# Nanobody variants against a DUF3791 domain-containing protein

The target is a DUF3791 domain-containing protein from Bacteroidales.

Target sequence: MNSDILRDKAEYLMSLISHFAERNGLSVPQAYRYVKRYGGICLVDEHYDIMHTLSFTDALGSMTMYMKRQGGAVG

Starting nanobody, numbered sequentially rather than by an antibody scheme: QVQLQESGGGLVQAGGSLRLSCTTSGRTSSIDAISWFRQAPGEEREFVGAIFLELGVTWYADSVKGRFTISRDNAKNTFYLQMNSLKTEDTAVYYCAADLDDTDDDDYPPDYWGQGTQVTVSS

A model of the two together, with the target as the first chain:
């Protein structure tokens, strides 16, 4: 496994989670649990190459919408 | 199901360092994340940082980034918060908390908290 790519994905994911937390009044651990539960970690892992070419606002919005389709109520 | 106990708090001069410990027991194999929070008198509890075990990453609040580091004991039952370049604004009760990898749809995943340890930074 390429550790540089894995590290870049993890940092991108945590940046998305942190901003999701801030936008929705959640602590970072609460946002992490939500994003994990509603498929956001898998989304980022599978679609990193496309997502990080979007604006950060668009990527965050796409992840939020995806998680709503998975049953989440936040956002 | 999980018990947490903080230790290592105390009085330290500004610019100094302390290392806090969070010792875990019980269903420790189910722990997905260990977080540190702090609360100063008259203020709301503040997120300090976390280690997310499945991802293998740490994340920190902006106020402590570059000064605080979270790490794990090789035995994997103790987590540390290394606090360097301490400021008087860091004075607070510090808590560790655990999030378990429990995905039962009927239950909201519980937060488990330690009792807290006092850190006092004097100028």
């Amino acid at each position: 496994m390429n550790s540089d790519i894995l590290r870049d994905k993890a940092e991108y994911l945590m940046s998305l989670i942190s901003h999701f937390a801030e936008r929705n009044g959640l602590s970072v651990p609460q946002a992490y649990r939500y994003v994990k539960r509603y498929g956001g970690i898998c989304l980022v892992d599978e679609h990193y190459d496309i997502m990080h070419t979007l604006s950060f606002t668009d990527a965050l919005g796409s992840m939020t919408m995806y998680m709503k389709r998975q049953g989440g109520a936040v956002g | 199901q999980v018990q947490l106990q903080e230790s290592g708090g105390g009085l330290v001069q500004a610019g100094g360092s302390l290392r806090l410990s969070c010792t875990t027991s019980g269903r420790t194999s189910s722990i997905d994340a260990i977080s540190w929070f702090r609360q100063a008198p008259g203020e709301e509890r503040e997120f300090v940082g976390a280690i997310f075990l499945e991802l293998g990453v740490t994340w920190y609040a902006d106020s402590v980034k570059g000064r605080f580091t979270i790490s794990r004991d090789n035995a994997k039952n103790t987590f540390y918060l290394q606090m360097n370049s301490l400021k008087t604004e860091d004075t607070a009760v510090y808590y560790c908390a655990a999030d378990l990898d429990d995905t039962d749809d009927d239950d909201y995943p519980p937060d488990y908290w330690g009792q807290g340890t006092q850190v006092t930074v004097s100028s």

Every structure here is predicted, and every binding outcome is inferred from those models rather than measured.

## CDR2 and the target surface around Met14

The first mutant carries F52T in CDR2 and scores far below the starting design, which serves as the reference until a mutant outscores it. The binder's Phe52 rests against Met14 and Tyr32, both on target helices. With threonine there, the complex cannot be modelled with confidence. A small, polar side chain probably cannot replace the broad face that a phenyl ring offers to methionine and tyrosine.

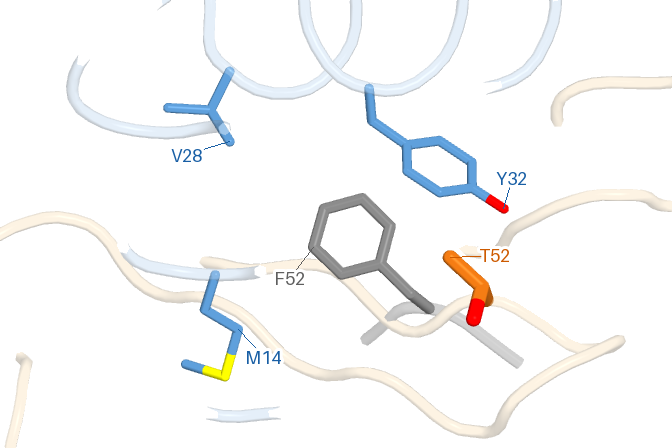
F52T beside target Met14, Val28 and Tyr32, with the old side chain in gray, the new one in orange and target residues in blue. Dashes in these pictures mark polar contacts in a single prediction; the text goes by what most predictions agree on, which may be fewer bonds.

Combining E54D, L55I and V57R in CDR2 with D104W in CDR3 has a negative predicted effect. In the reference, binder Glu54 forms a salt bridge with target Lys36, Leu55 lies against target Leu13 and Tyr32, Val57 meets target Met14, and Asp104 grazes target Arg37. The mutant has no reliable placement on the target. A shorter acid or a charge beside Met14 could be responsible, but the swaps cannot be judged separately.

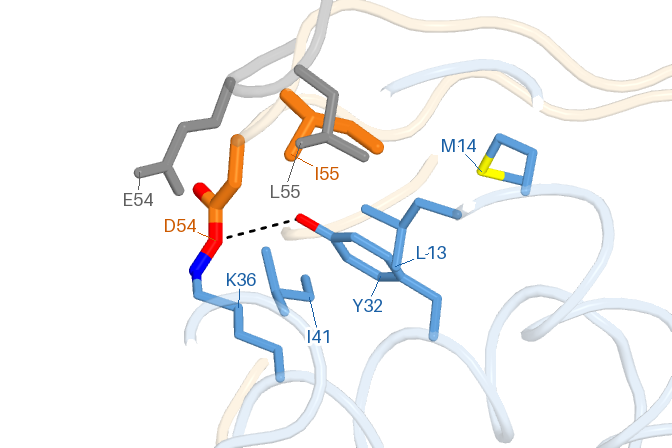
L55I and E54D with target Leu13, Met14, Tyr32 and Lys36.

W59I, also in CDR2, scores far below the reference. The binder's Trp59 spreads across target Met14, Ser15, Ser18 and Val28, whereas the isoleucine mutant yields no dependable complex. Isoleucine is also hydrophobic, so the size and flatness of the indole ring appear to matter.

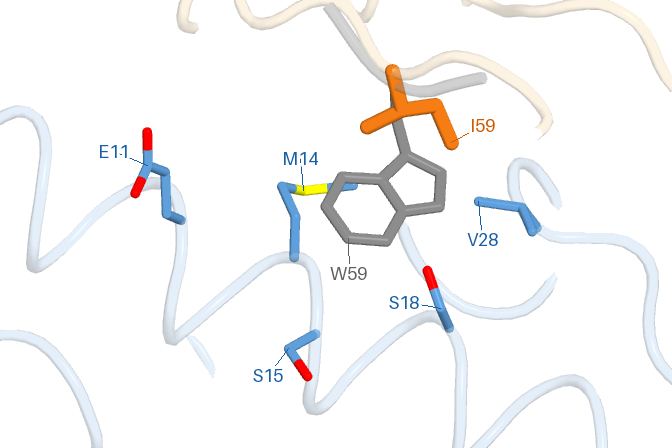
W59I with target Met14, Ser15, Ser18 and Val28.

For E54F and W59D in CDR2, together with Y108G and P109D in CDR3, the predicted effect is strongly negative. The swaps remove the acid that pairs with target Lys36 and the indole that covers target Met14. They also replace binder Pro109, which sits against target Arg33, and Tyr108, which brushes it. The resulting model is too uncertain to show new contacts or to divide the blame.

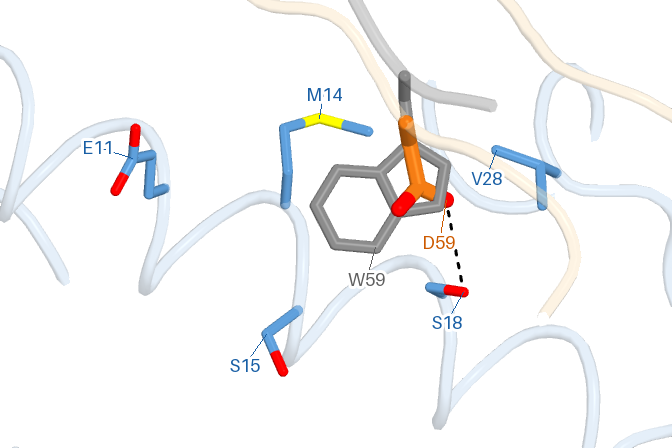
W59D, one swap of this mutant, with target Met14, Ser15, Ser18 and Val28.

A mutant with F52V and L55F in CDR2 and D99Y in CDR3 scores far below the reference. Binder Phe52 and Leu55 normally share target Tyr32, while Asp99 lies against target Arg33 and forms a salt bridge with it. No trustworthy arrangement emerges after the swaps. Reshaping the hydrophobic pair and removing the charge are both plausible costs.

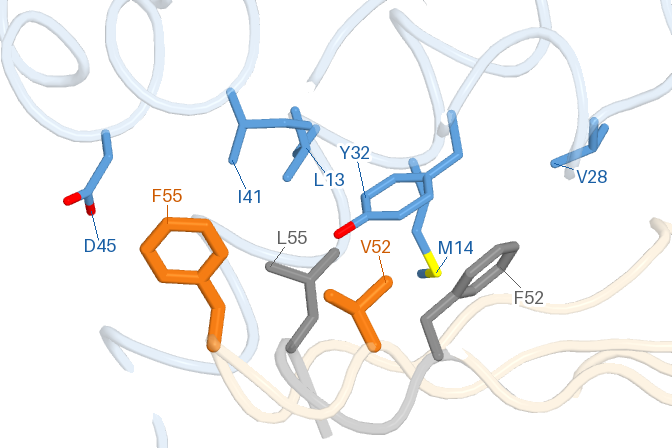
L55F and F52V with target Leu13, Met14, Val28 and Tyr32.

On its own, W59D has a large negative predicted effect. The tryptophan's coverage of target Met14, Ser15, Ser18 and Val28 gives way to an uncertain complex. Aspartate is small and costly to strip of water, which probably suits this uncharged patch poorly. The swap could account for the earlier result with E54F, Y108G and P109D, though it does not clear those three.

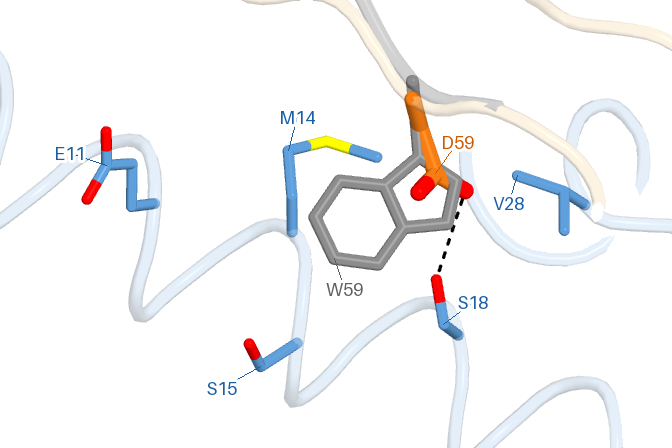
The single swap W59D with target Glu11, Met14, Ser15, Ser18 and Val28.

## CDR1 and the target's Pro29 and Tyr32

A33I in CDR1 scores far above the reference. The binder's Ala33 makes no lasting contact with the target, but isoleucine reaches target Pro29 and Tyr32. The larger, branched side chain probably fills space beside these rings that a methyl group leaves open. This mutant becomes the reference, and A33I is carried forward.

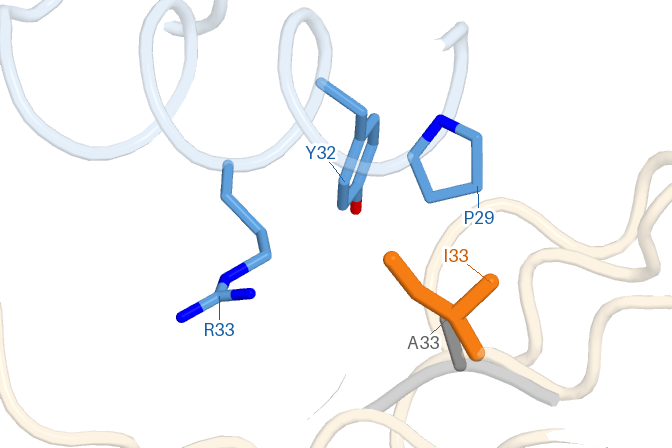
A33I with target Pro29, Tyr32 and Arg33.

## The target helix from Met14 to Ser18

With W59K in CDR2, the predicted effect is strongly negative. In the new reference, binder Trp59 covers target Met14, Ser15 and Ser18 and hydrogen-bonds to Ser18. Lysine keeps only the contact with Met14. Its long chain offers some nonpolar surface, but apparently too little to stand in for the ring.

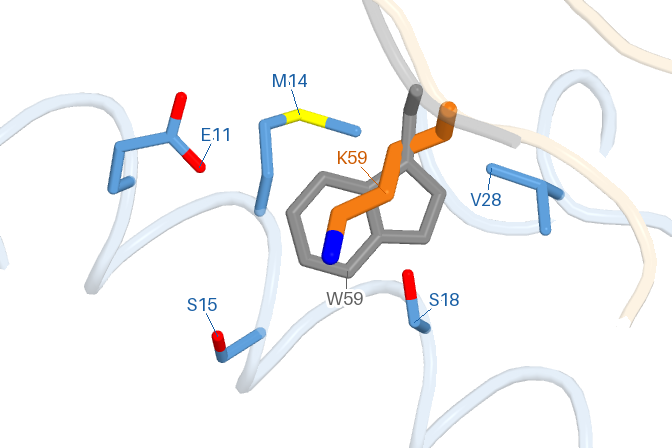
W59K with target Met14, Ser15 and Ser18.

The W59L mutant scores far below the reference. Leucine touches target Met14 and Val28 but gives up Ser15 and Ser18, including the hydrogen bond. The binder's framework residue Phe37 also loses contact with target Ser27 and Pro29, which suggests that the tryptophan helps seat the nanobody beyond its own patch.

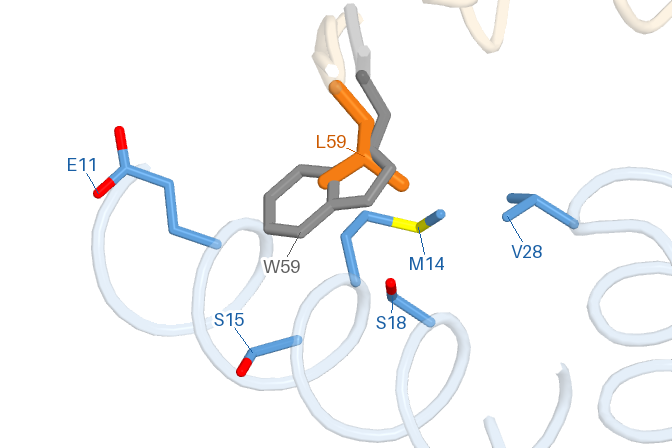
W59L with target Met14, Ser15, Ser18 and Val28.

## CDR3 around target Arg33, and the CDR2 contacts

Together, D104V, D106P and Y108G in CDR3 have a positive predicted effect. Binder Asp106 has no steady partner, whereas proline settles against target Arg33, Tyr34 and Arg37. Where Tyr108 only skims target Arg33, Gly108 hydrogen-bonds through its backbone to target Gln30 and Arg33. The backbone of binder Asp107 also gains a bond to Gln30, while position 104 makes no persistent contact before or after.

Proline restricts a backbone and glycine frees it, so the pair may let the loop fit the helix more closely, although neither is tested alone. The gain comes despite the loss of the salt bridge between binder Asp101 and target Lys36. All three swaps enter the reference.

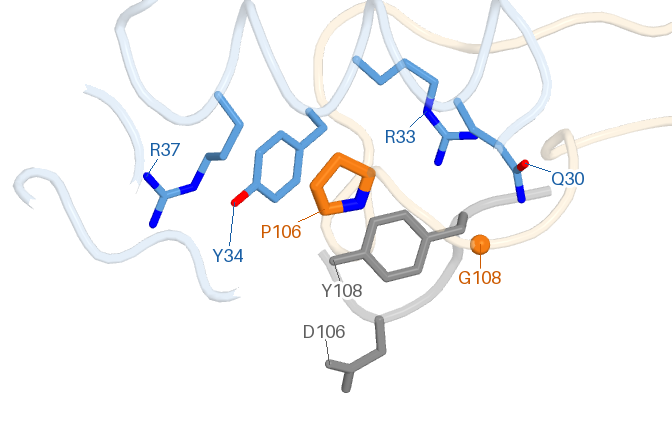
D106P and Y108G with target Gln30, Arg33, Tyr34 and Arg37, the old binder superimposed on the new pose.

On this background, W59D in CDR2 scores below the reference. Aspartate retains target Met14 but loses Ser15 and Ser18. Elsewhere, binder Asp32 picks up contact with target Tyr32 and binder Phe52 with target Val28, while binder Ile33 parts from target Arg33. The penalty is smaller than on the starting design, perhaps because the added CDR1 and CDR3 contacts help hold the complex in place.

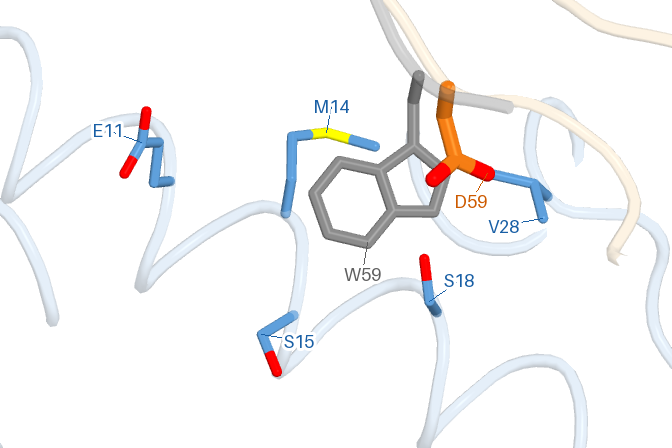
W59D with target Met14, Ser15, Ser18 and Val28.

The predicted effect of I34V in CDR1 with D99E and P110V in CDR3 is negative. Binder position 34 has no steady target contact in either form, Glu99 preserves the salt bridge to target Arg33, and Val110 loses the proline's faint touch on that arginine. Binder Ile33 also loses contact with Arg33, and the backbone bond from binder Asp107 to target Gln30 disappears. A small shift of the loops could explain this, but it cannot be assigned to one swap.

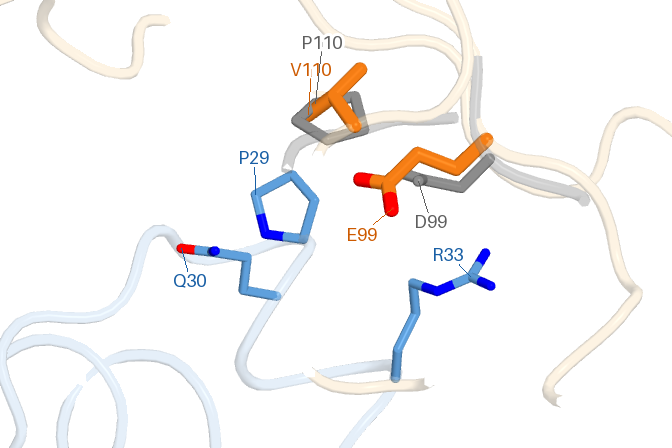
D99E and P110V with target Pro29, Gln30 and Arg33.

A mutant joining E54Q and V57I in CDR2 to D105T and D107L in CDR3 scores above the reference. Binder Gln54 exchanges the salt bridge to target Lys36 for a hydrogen bond. Ile57 fits against target Ala10, Glu11 and Met14, where valine hardly reaches Ala10 and Met14. Leu107 keeps the backbone bond to target Gln30 and adds contact with target Leu26 and Tyr34. Thr105, like the aspartate it replaces, only grazes target Arg33.

The added nonpolar contact at binder positions 57 and 107 is a likely source of the gain, though no mutant isolates it. All four swaps are carried into the new reference.

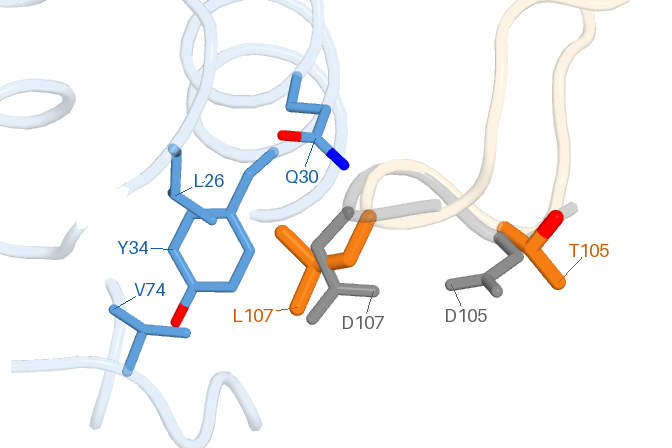
D107L and D105T with target Leu26, Gln30, Tyr34 and Val74.

D99E alone, in CDR3, scores below the reference. Both acids lie against target Arg33 and form a salt bridge with it, so the contacts do not explain the difference. One possibility is that glutamate's extra methylene is awkward to accommodate where aspartate already reaches.

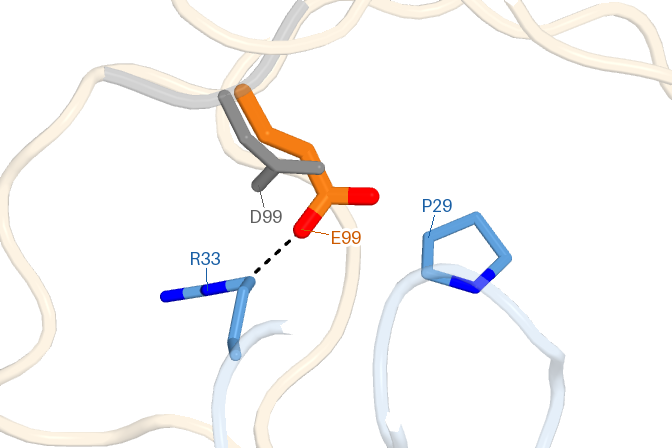
D99E with target Pro29 and Arg33.

Swaps across all three loops, D32W, F52I, T103D and P106T, have a strongly negative predicted effect. In the reference, binder Asp32 hydrogen-bonds to target Tyr32 and pairs with Lys36, Phe52 covers target Met14 and Tyr32, and Thr103 and Pro106 meet target Arg33. The mutant is modelled in a different place: Trp32 lies on target Asp58, Gly61 and Ser62, Ile52 meets target Tyr66, Asp103 brushes target Met65 and Lys68, and Thr106 makes a backbone bond to Lys68. These contacts probably reflect the loss of the original fit more than a useful second site.

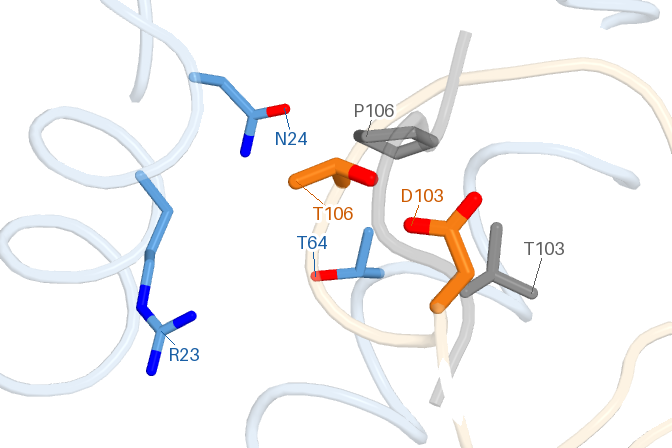
P106T and T103D with target Arg23, Asn24 and Thr64, the old binder superimposed on the new pose.

P106M in CDR3 scores below the reference. Methionine keeps the proline's contacts with target Arg33, Tyr34 and Arg37 and its backbone bond to Arg33, and binder Thr105 even gains a backbone bond to that arginine. The contacts therefore give no reason for the drop. Proline may contribute by holding the loop in shape, which flexible methionine would do less well.

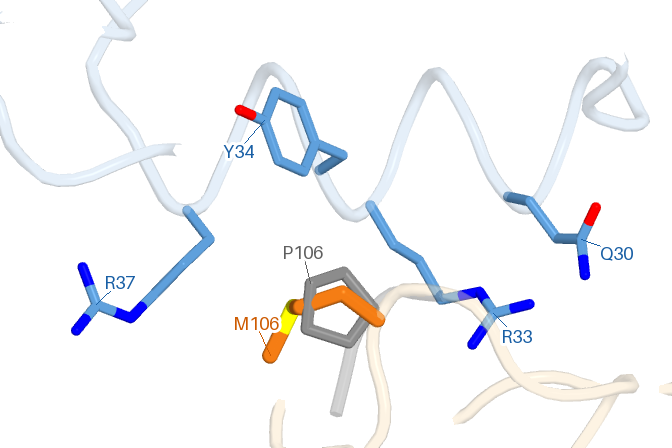
P106M with target Gln30, Arg33, Tyr34 and Arg37.

## The whole interface

The best design carries A33I, E54Q, V57I, D104V, D105T, D106P, D107L and Y108G. Its interface is modelled with confidence, and in predicted binding it scores far above the start.

Final sequence: QVQLQESGGGLVQAGGSLRLSCTTSGRTSSIDIISWFRQAPGEEREFVGAIFLQLGITWYADSVKGRFTISRDNAKNTFYLQMNSLKTEDTAVYYCAADLDDTVTPLGPPDYWGQGTQVTVSS

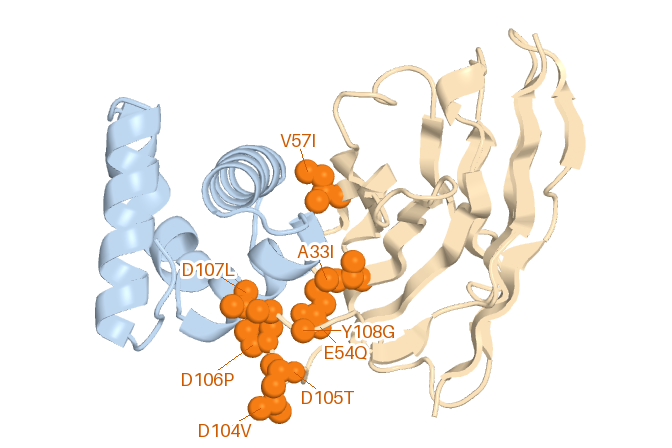
The final complex, with the target in pale blue, the binder in pale orange and the side chains that differ from the start as orange spheres.

The predictions favor a binder that covers the target's Met14, Pro29 and Tyr32 with well-fitted hydrophobic side chains. On the binder, that means aromatic rings at Phe52 and Trp59 and isoleucine at position 33, supported by Leu55, Ile57 and the framework's Phe37 and Phe47. Around the target's basic residues, the favored design places the short acid Asp99 against Arg33, and Asp32 and a polar residue at position 54 against Lys36. In CDR3, it uses Pro106, Leu107 and Gly108 to combine nonpolar contact around target Tyr34 with backbone hydrogen bonds to target Gln30 and Arg33, although the evidence for Leu107 and Gly108 comes only from combined swaps.

The predictions disfavor smaller or nonaromatic side chains at binder positions 52 and 59, a longer acid at 99, and methionine in place of Pro106. Keeping a residue's charge or hydrophobicity is not enough at these sites, where shape and length also appear to count.